The target is a methyltransferase from Synergistales.

Target sequence: MKDVRPTTSIVIEAIFNILGPLSNVAFLDLFAGTGRVALEAWSRGARPVVAVELLRRRCEAVKRAGVKPEEGLVLLFMDVRRAIRWLDKRGYSFNVIFADPPYDSSWATETLELLTSKRGLVRPGGVIMLERSSREIVNGIPKCLQLVDERRYGDTVLSTFRFAEGD

Starting minibinder sequence: MKKKLTLELALEIAELIAEYLTKDGDIDIGIEFGGGSPIWFAIDVDRDEIKSLKELIKRLEEEFGVHASIYDDPDDDDEIIIVVR

Here is the predicted structure of the unmutated complex.
């Protein structure tokens, strides 16, 4: 299994072109890695921005940033399951969630299940954008999520799901 | 007069906290940065492994030129809050 690769500049640009304006949008970067996506969301006006990364040493973009995030940034150095419980306990909710899990089909599906299992974590009409390998198959998508966009960039796929309130 | 509270400084503080509180630095830490507020560190600790938190605070203040305070998390018995300003 190859090491986790950082999101490329082309993919980062595509993410934010698809998402559009982020002023005062609550944004979660669930497998933040170097932190590039979280910082870009913050620089585009997202507030709050929460970035989850298990390994503190991976946050190289954050370490090198000349940007001064003066409000609305949260960094959680913990595994995703604990981070989701931490956020739920504190009443966080998000309009946009970005997830770039390790190349492993169980994590892609499990992430969608975790995010939708907590009442209120994904706001009504919120979106989840999943970055995955083109070789991965995402099975068992929760019924509260609807795939609304999918783009391919080489071996990378960006899948965008909208959270549909249950009827 | 205190130093500018940057994201890089917050990460350096988190490393000292982790290495002080655990042998291998393997500890869950949440950092809340910004909002015109001080930096908040939410630290998941095992009560049996707590060293002197007062000594940790002194090291943080001396090493980084900051003010630091400790608070109990009222919602989590195993969570320590350190506030840096």
């Amino acid at each position: 299994m190859k090491d986790v690769r950082p999101t490329t500049s082309i993919v980062i640009e595509a993410i934010f072109n698809i998402l559009g304006p982020l002023s005062n949008v609550a944004f979660l970067d669930l497998f933040a890695g170097t932190g590039r996506v979280a910082l870009e969301a913050w620089s585009r006006g997202a507030r709050p921005v929460v970035a989850v990364e298990l390994l503190r040493r991976r946050c190289e973009a954050v370490k090198r940033a000349g940007v001064k995030p003066e409000e609305g940034l949260v960094l959680l150095f913990m595994d995703v399951r604990r981070a989701i419980r931490w956020l739920d306990k504190r009443g966080y909710s998000f309009n946009v969630i970005f997830a770039d899990p390790p190349y492993d089909s169980s994590w892609a599906t499990e992430t969608l299940e975790l995010l939708t299992s907590k009442r209120g974590l994904v706001r009504p009409g919120g979106v989840i954008m999943l970055e995955r390998s083109s070789r991965e198959i995402v099975n068992g998508i929760p019924k509260c999520l609807q795939l609304v966009d999918e783009r391919r960039y080489g071996d990378t796929v960006l899948s965008t799901f909208r959270f549909a309130e249950g009827d | 007069m205190k130093k500018k509270l940057t994201l890089e400084l917050a990460l350096e503080i988190a490393e000292l906290i982790a290495e002080y509180l655990t042998k291998d630095g393997d500890i869950d830490i949440g950092i809340e940065f910004g909002g015109g507020s001080p930096i908040w560190f939410a630290i998941d600790v095992d009560r049996d492994e707590i060293k002197s938190l007062k000594e940790l605070i002194k090291r943080l203040e001396e090493e980084f030129g900051v003010h630091a305070s400790i608070y109990d998390d009222p919602d989590d018995d195993d969570e320590i809050i350190i506030v840096v300003r």

All structures and effects on binding described here are computed predictions, not laboratory measurements.

## Candidate 1

The binder substitutions Glu8Gln and Glu32Asp are predicted to diminish binding greatly. In the starting design, Glu8 in helix 1 grazes target Lys63, and Glu32 in strand 1 rests against target Val74. The shorter aspartate may lose that contact, but the candidate cannot be placed reliably on the target, and the starting design remains the running best.

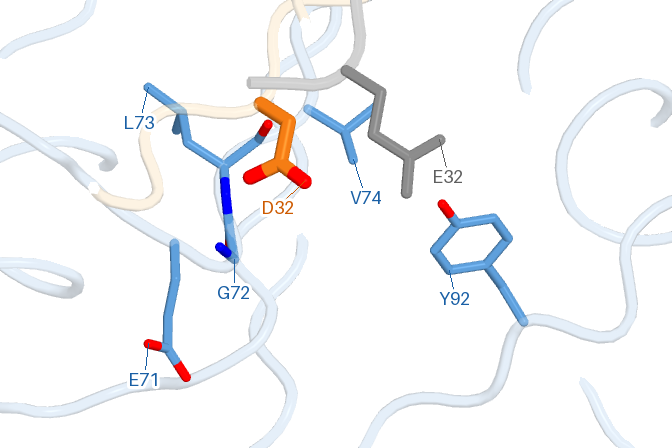
Glu32Asp is overlaid on the starting complex near target Val74 and Tyr92, with the old side chain gray, the new one orange and target residues blue. Each close-up shows one of several predicted models, with close polar atoms joined by dashes; the description keeps to bonds found in a majority of the models.

## Candidate 2

With Ala14Gln and Ile31Val, the design ranks far worse. Binder Ala14, in helix 1, has no lasting target contact, whereas Ile31 in strand 1 pairs its backbone with target Leu75 and leans on target Phe77. No dependable complex emerges to separate added bulk at one site from reduced bulk at the other.

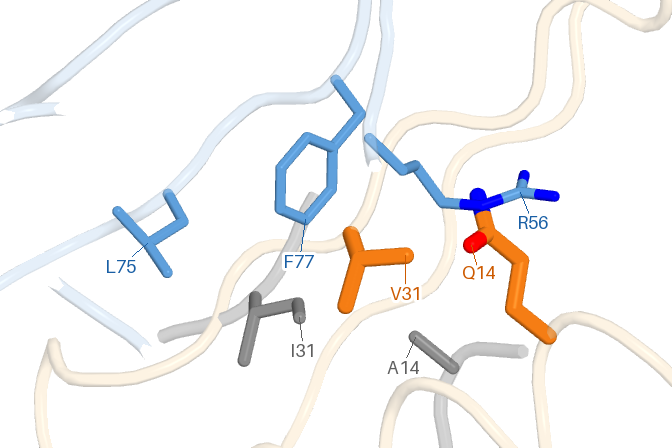
Ile31Val and Ala14Gln are shown with target Arg56, Leu75 and Phe77.

## Candidate 3

Glu8Lys and Asp28Asn send computed binding sharply down. The binder's loop residue Asp28 lies against target Met78 and forms a salt bridge with target Arg82. Asparagine removes that charge, while Lys8 could repel target Lys63, although the binder's placement is too uncertain to confirm either explanation.

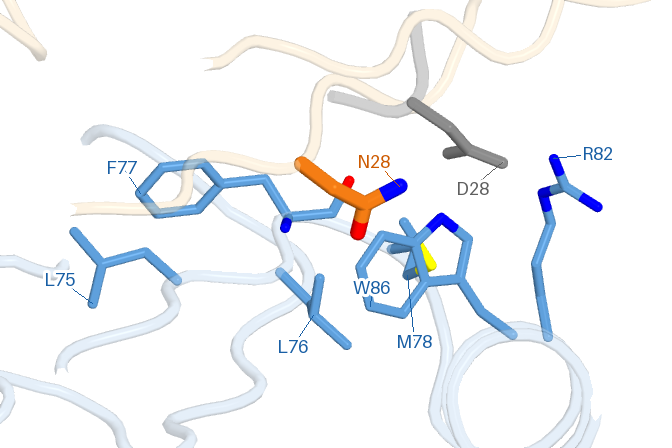
Asp28Asn is overlaid on the starting complex near target Met78 and Arg82.

## Candidate 4

Combining Asp28Tyr with Glu32Val ranks far worse. Both substitutions remove an acidic side chain from the interface, and the large tyrosine may fit poorly beside target Met78 and Arg82. Their new contacts cannot be established.

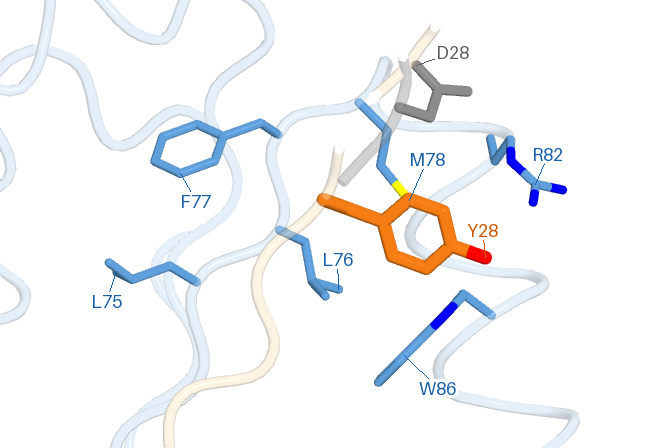
Asp28Tyr is overlaid on the starting complex beside target Met78 and Arg82.

## Candidate 5

Glu15Asp and Gly30Ile are predicted to diminish binding. In helix 1, Asp15 preserves the salt bridge to target Arg56. In strand 1, Ile30 presses against target Leu76, Met78 and Trp86, where glycine makes only glancing contacts.

Despite some added packing nearby, binder Ile27 loses its backbone hydrogen bond to target Arg56, and binder Asp73 loses its salt bridge to target Arg90. The branched isoleucine may shift the interface as it fills the space.

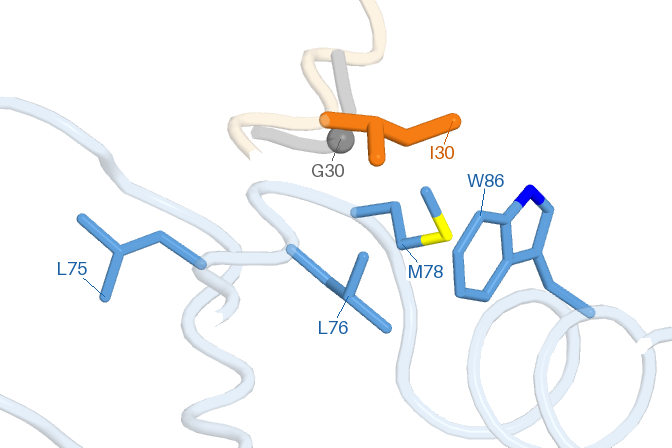
Gly30Ile is shown with target Leu76, Met78 and Trp86.

## Candidate 6

Computed binding goes down steeply with Ile29Tyr and Glu79Ala. In the running best, Ile29 of strand 1 pairs its backbone with target Phe77, and Glu79 of strand 4 hydrogen-bonds to target Trp86. Tyrosine might disturb the pairing, and alanine has no polar side chain to offer, but there is no reliable complex in which to check.

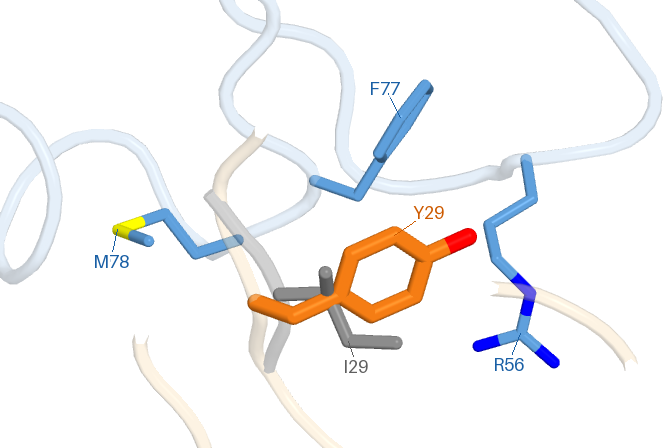
Ile29Tyr appears with target Arg56, Phe77 and Met78.

## Candidate 7

Glu8Ile and Ile27Ala leave predicted binding about the same. Ile8 makes fuller contact with target Lys63 than glutamate does. In the loop, Ala27 retains the hydrogen bond to target Arg56, which uses the binder's backbone and so need not depend on the side chain. Neither substitution is carried forward.

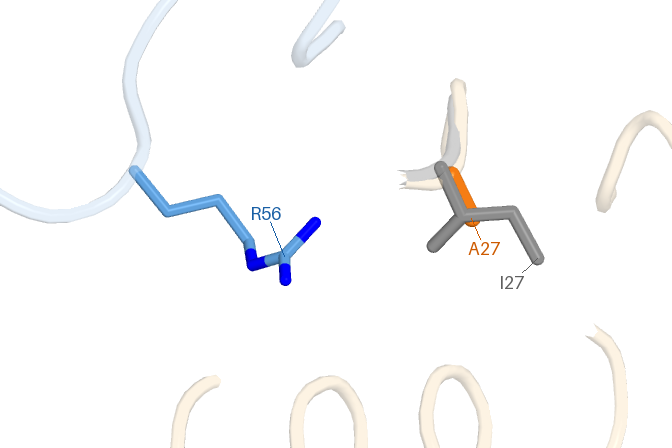
Ile27Ala is shown beside target Arg56.

## Candidate 8

The pair Leu11Val and Phe33Tyr ranks far worse. Leu11 in helix 1 nestles among target Val62, Lys63 and Phe77, while Phe33 in strand 1 meets target Pro69 and pairs its backbone with target Leu73. The new arrangement is uncertain, but a shorter side chain and an added hydroxyl could each suit this largely nonpolar surface less well.

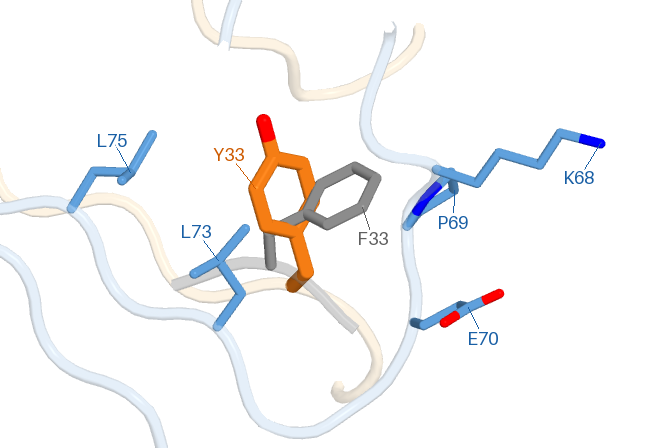
Phe33Tyr is shown with target Pro69, Leu73 and Leu75.

## Candidate 9

Ala18Lys together with Phe33Tyr is predicted to diminish binding severely. Ala18 in helix 1 just reaches target Arg56, so lysine could bring like charges together. Again the binder finds no convincing position. Tyr33 is common to this candidate and the previous one, which makes it suspect without isolating its effect.

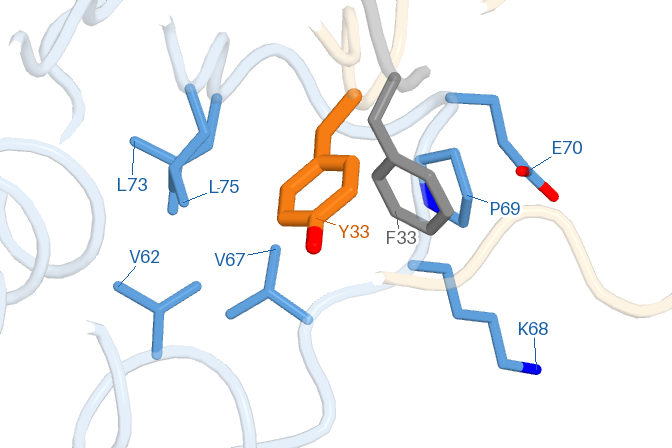
Phe33Tyr appears among target Val62, Pro69 and Leu73.

## Candidate 10

Leu5Ile and Asp28Pro are predicted to boost binding. Ile5, in a loop, brushes target Pro69, where leucine has no consistent contact. Pro28 gives up the salt bridge to target Arg82 but lies against both that residue and target Met78.

The Ile27 hydrogen bond to target Arg56 and the Asp73 salt bridge to target Arg90 also disappear, so those losses alone are unlikely to explain candidate 5. Proline may help by stiffening the loop before strand 1, though its share of the gain is unknown. This candidate becomes the running best, and both substitutions are carried forward.

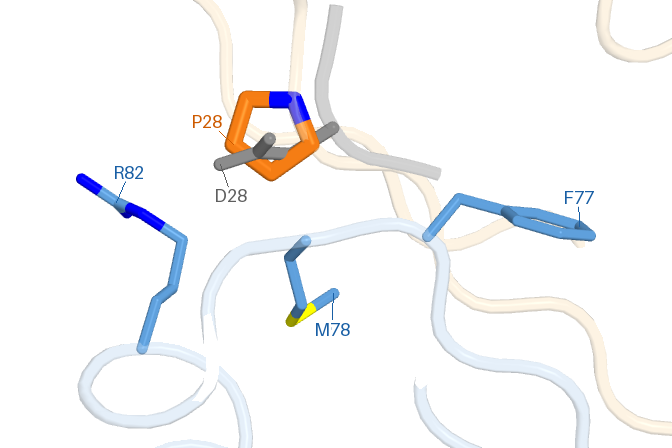
Asp28Pro is shown with target Phe77, Met78 and Arg82.

## Candidate 11

With Pro28Arg and Phe33Lys, computed binding goes far down. Arginine replaces the ring beside target Arg82 with a like charge, and lysine replaces the aromatic group lying against target Pro69, Glu70 and Leu73. Repulsion and lost hydrophobic contact are both plausible, although the new contacts are unresolved.

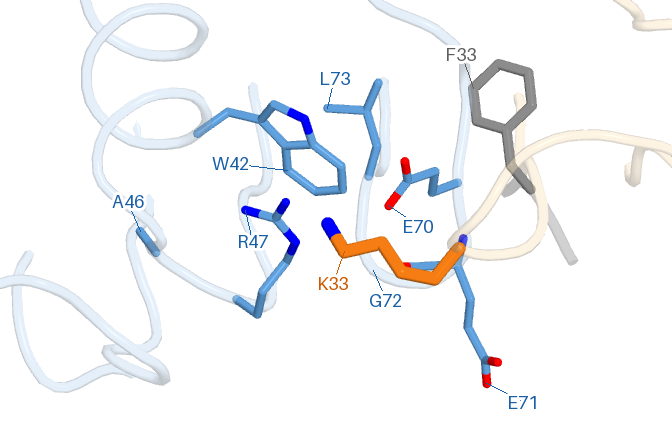
Phe33Lys is overlaid on the running best's complex near target Glu70, Glu71 and Leu73.

## Candidate 12

Ala14Lys and Glu79Val make the design rank far worse. In the running best, Ala14 skims target Arg56, and Glu79 now forms a salt bridge with target Arg90. No trustworthy complex results, but adding positive charge near one arginine and removing negative charge near another may both be unfavorable.

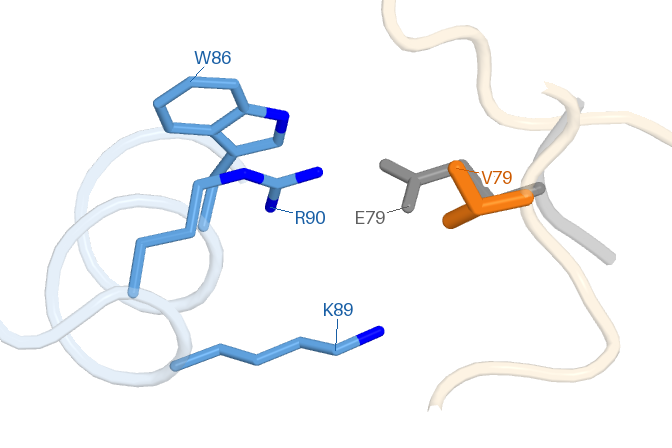
Glu79Val is overlaid on the running best's complex near target Trp86, Lys89 and Arg90.

## Candidate 13

Thr6Ser and Ile31Val are predicted to diminish binding greatly. Ser6, in a loop, loses threonine's faint contact with target Pro69, and binder Glu32 comes away from target Trp86. Val31 keeps both the backbone pairing with target Leu75 and the contact with target Phe77. These small differences do not readily explain so large a drop.

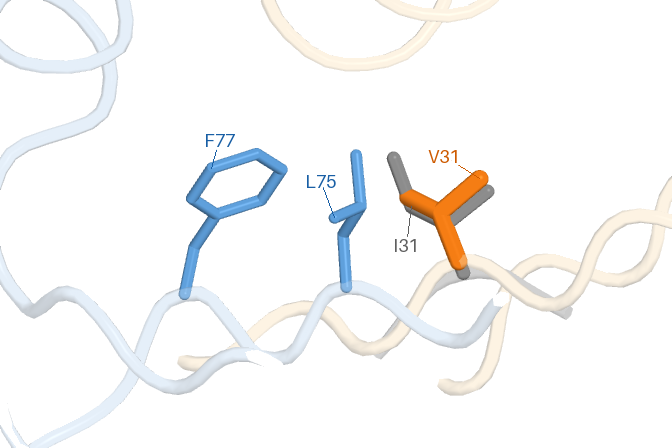
Ile31Val is shown with target Leu75 and Phe77.

## Candidate 14

When Ile31Val is paired with Glu79Ile, the design ranks far worse. Val31 again keeps isoleucine's contacts, but Ile79 trades the salt bridge with target Arg90 for a marginal touch. Lost polar contact is a plausible cause, consistent with the candidates carrying alanine or valine at position 79.

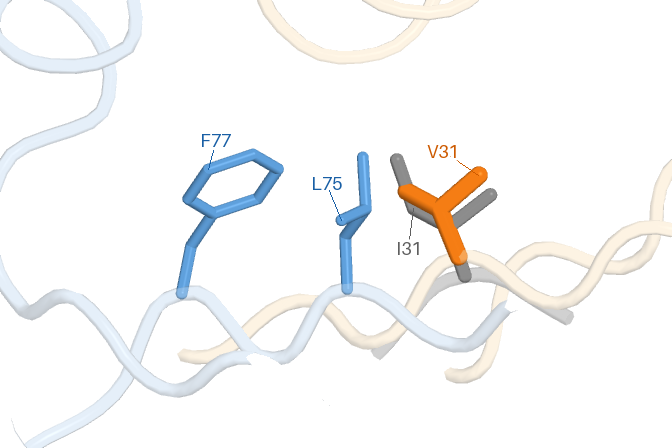
Ile31Val appears beside target Leu75 and Phe77.

## Candidate 15

Gly30Ala and Ala42His send computed binding up. Ala30 reaches target Trp86, which glycine does not, and His42 in strand 2 maintains alanine's contact with the same residue. Binder Phe33 gains contact with target Leu75, while target Arg90 recovers its salt bridge with binder Asp73 and also meets binder Asp75.

A methyl group at position 30 may fill the space without the bulk of isoleucine, though histidine could equally contribute. Both substitutions are kept in the new running best.

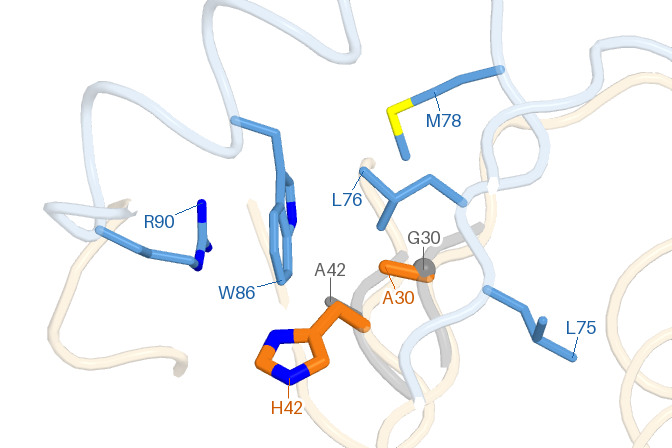
Gly30Ala and Ala42His are shown with target Leu76, Met78, Trp86 and Arg90.

## Candidate 16

The candidate carrying Thr6Ala and Ala18Phe ranks worse. Position 6 stays in light contact with target Pro69, while Phe18 lies more fully against target Arg56 than alanine does. That arginine gains a salt bridge with binder Asp26 but loses its hydrogen bond to the backbone of binder Gly25, so the ring may disturb a favorable arrangement.

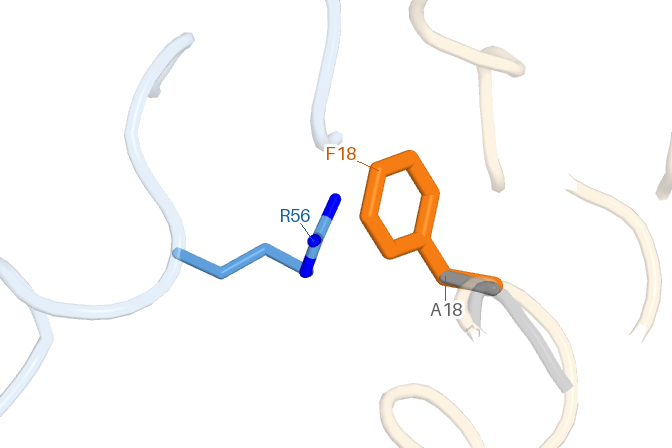
Ala18Phe is shown beside target Arg56.

## Candidate 17

Thr6Ser and Ala14Gln are predicted to diminish binding. Ser6 still grazes target Pro69. Gln14 extends beyond alanine's reach to hydrogen-bond with target Arg56 and touch target Phe77, and binder Glu19 gains a salt bridge to target Arg57. However, binder Glu15 loses its salt bridge to target Arg56, and binder Leu7 leaves target Leu73. The new contacts may be worth less than those lost.

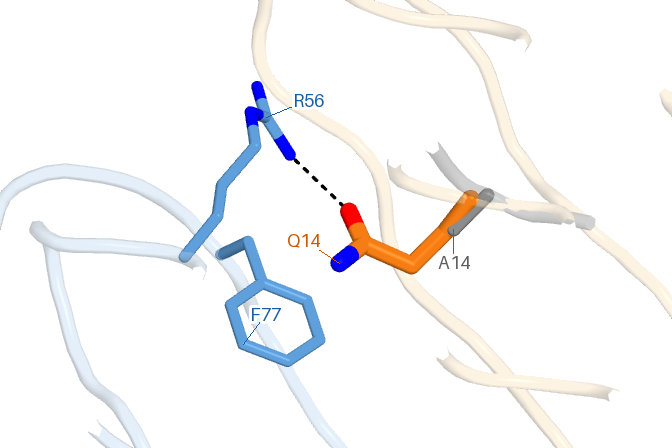
Ala14Gln is shown with target Arg56 and Phe77.

## Candidate 18

With Ile27Val and Ile31Val, computed binding is essentially unchanged. Val27 stays at the fringe of target Arg56 and Phe77, and Val31 preserves the contacts with target Leu75 and Phe77, although binder Glu32 parts from target Trp86. Since valine is tolerated at position 31 here, the earlier drops may depend on the accompanying substitutions or the surrounding sequence. The running best stays as it is.

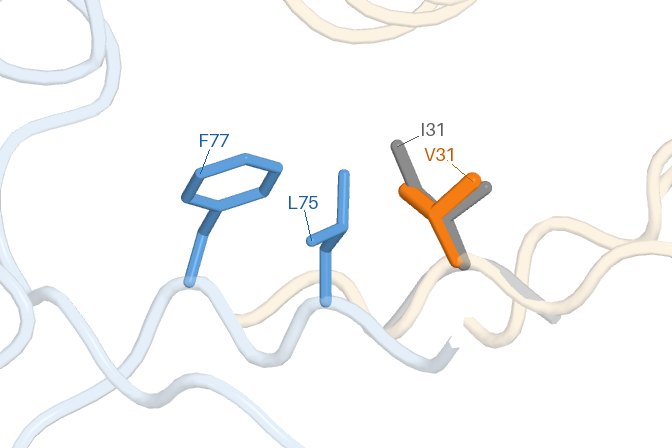
Ile31Val is drawn with target Leu75 and Phe77.

## What the predictions favor

Candidate 15 is the best overall. It carries Leu5Ile, Asp28Pro, Gly30Ala and Ala42His, ranks far better than the starting design, and has a confidently predicted interface.

Final sequence: MKKKITLELALEIAELIAEYLTKDGDIPIAIEFGGGSPIWFHIDVDRDEIKSLKELIKRLEEEFGVHASIYDDPDDDDEIIIVVR

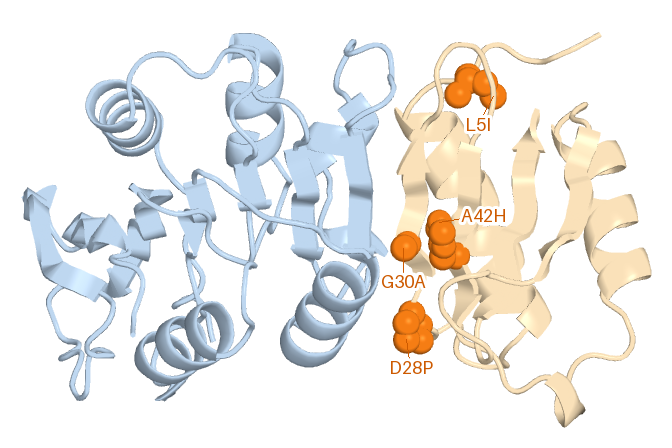
The final complex shows the target in pale blue and the binder in pale orange, with side chains that differ from the start as orange spheres.

The predictions favor a binder strand that pairs with the target's strand, joining the backbones of binder Ile29 and Ile31 to target Phe77 and Leu75. Nonpolar side chains at binder Leu7, Leu11, Ile31 and Phe33 cover the patch formed by target Val62, Pro69, Leu73, Leu75 and Phe77. Compact residues appear to suit positions 28 and 30, with proline against target Met78 and Arg82, and alanine joining binder His42 against target Trp86.

Around this core, the favored design matches basic target residues with acidic binder side chains: Glu15 meets target Arg56, Asp44 meets target Arg82, Asp76 meets target Lys89, and Asp73 and Glu79 meet target Arg90.

Because the substitutions come in pairs, advice on any single position is an inference. With that limit, the predictions disfavor positive charge near the target's arginines, nonpolar replacements for binder Glu79, shorter side chains at Leu11 or Glu32, polar replacements for Phe33, and bulky residues at binder positions 14, 18 and 30, even when they add contacts.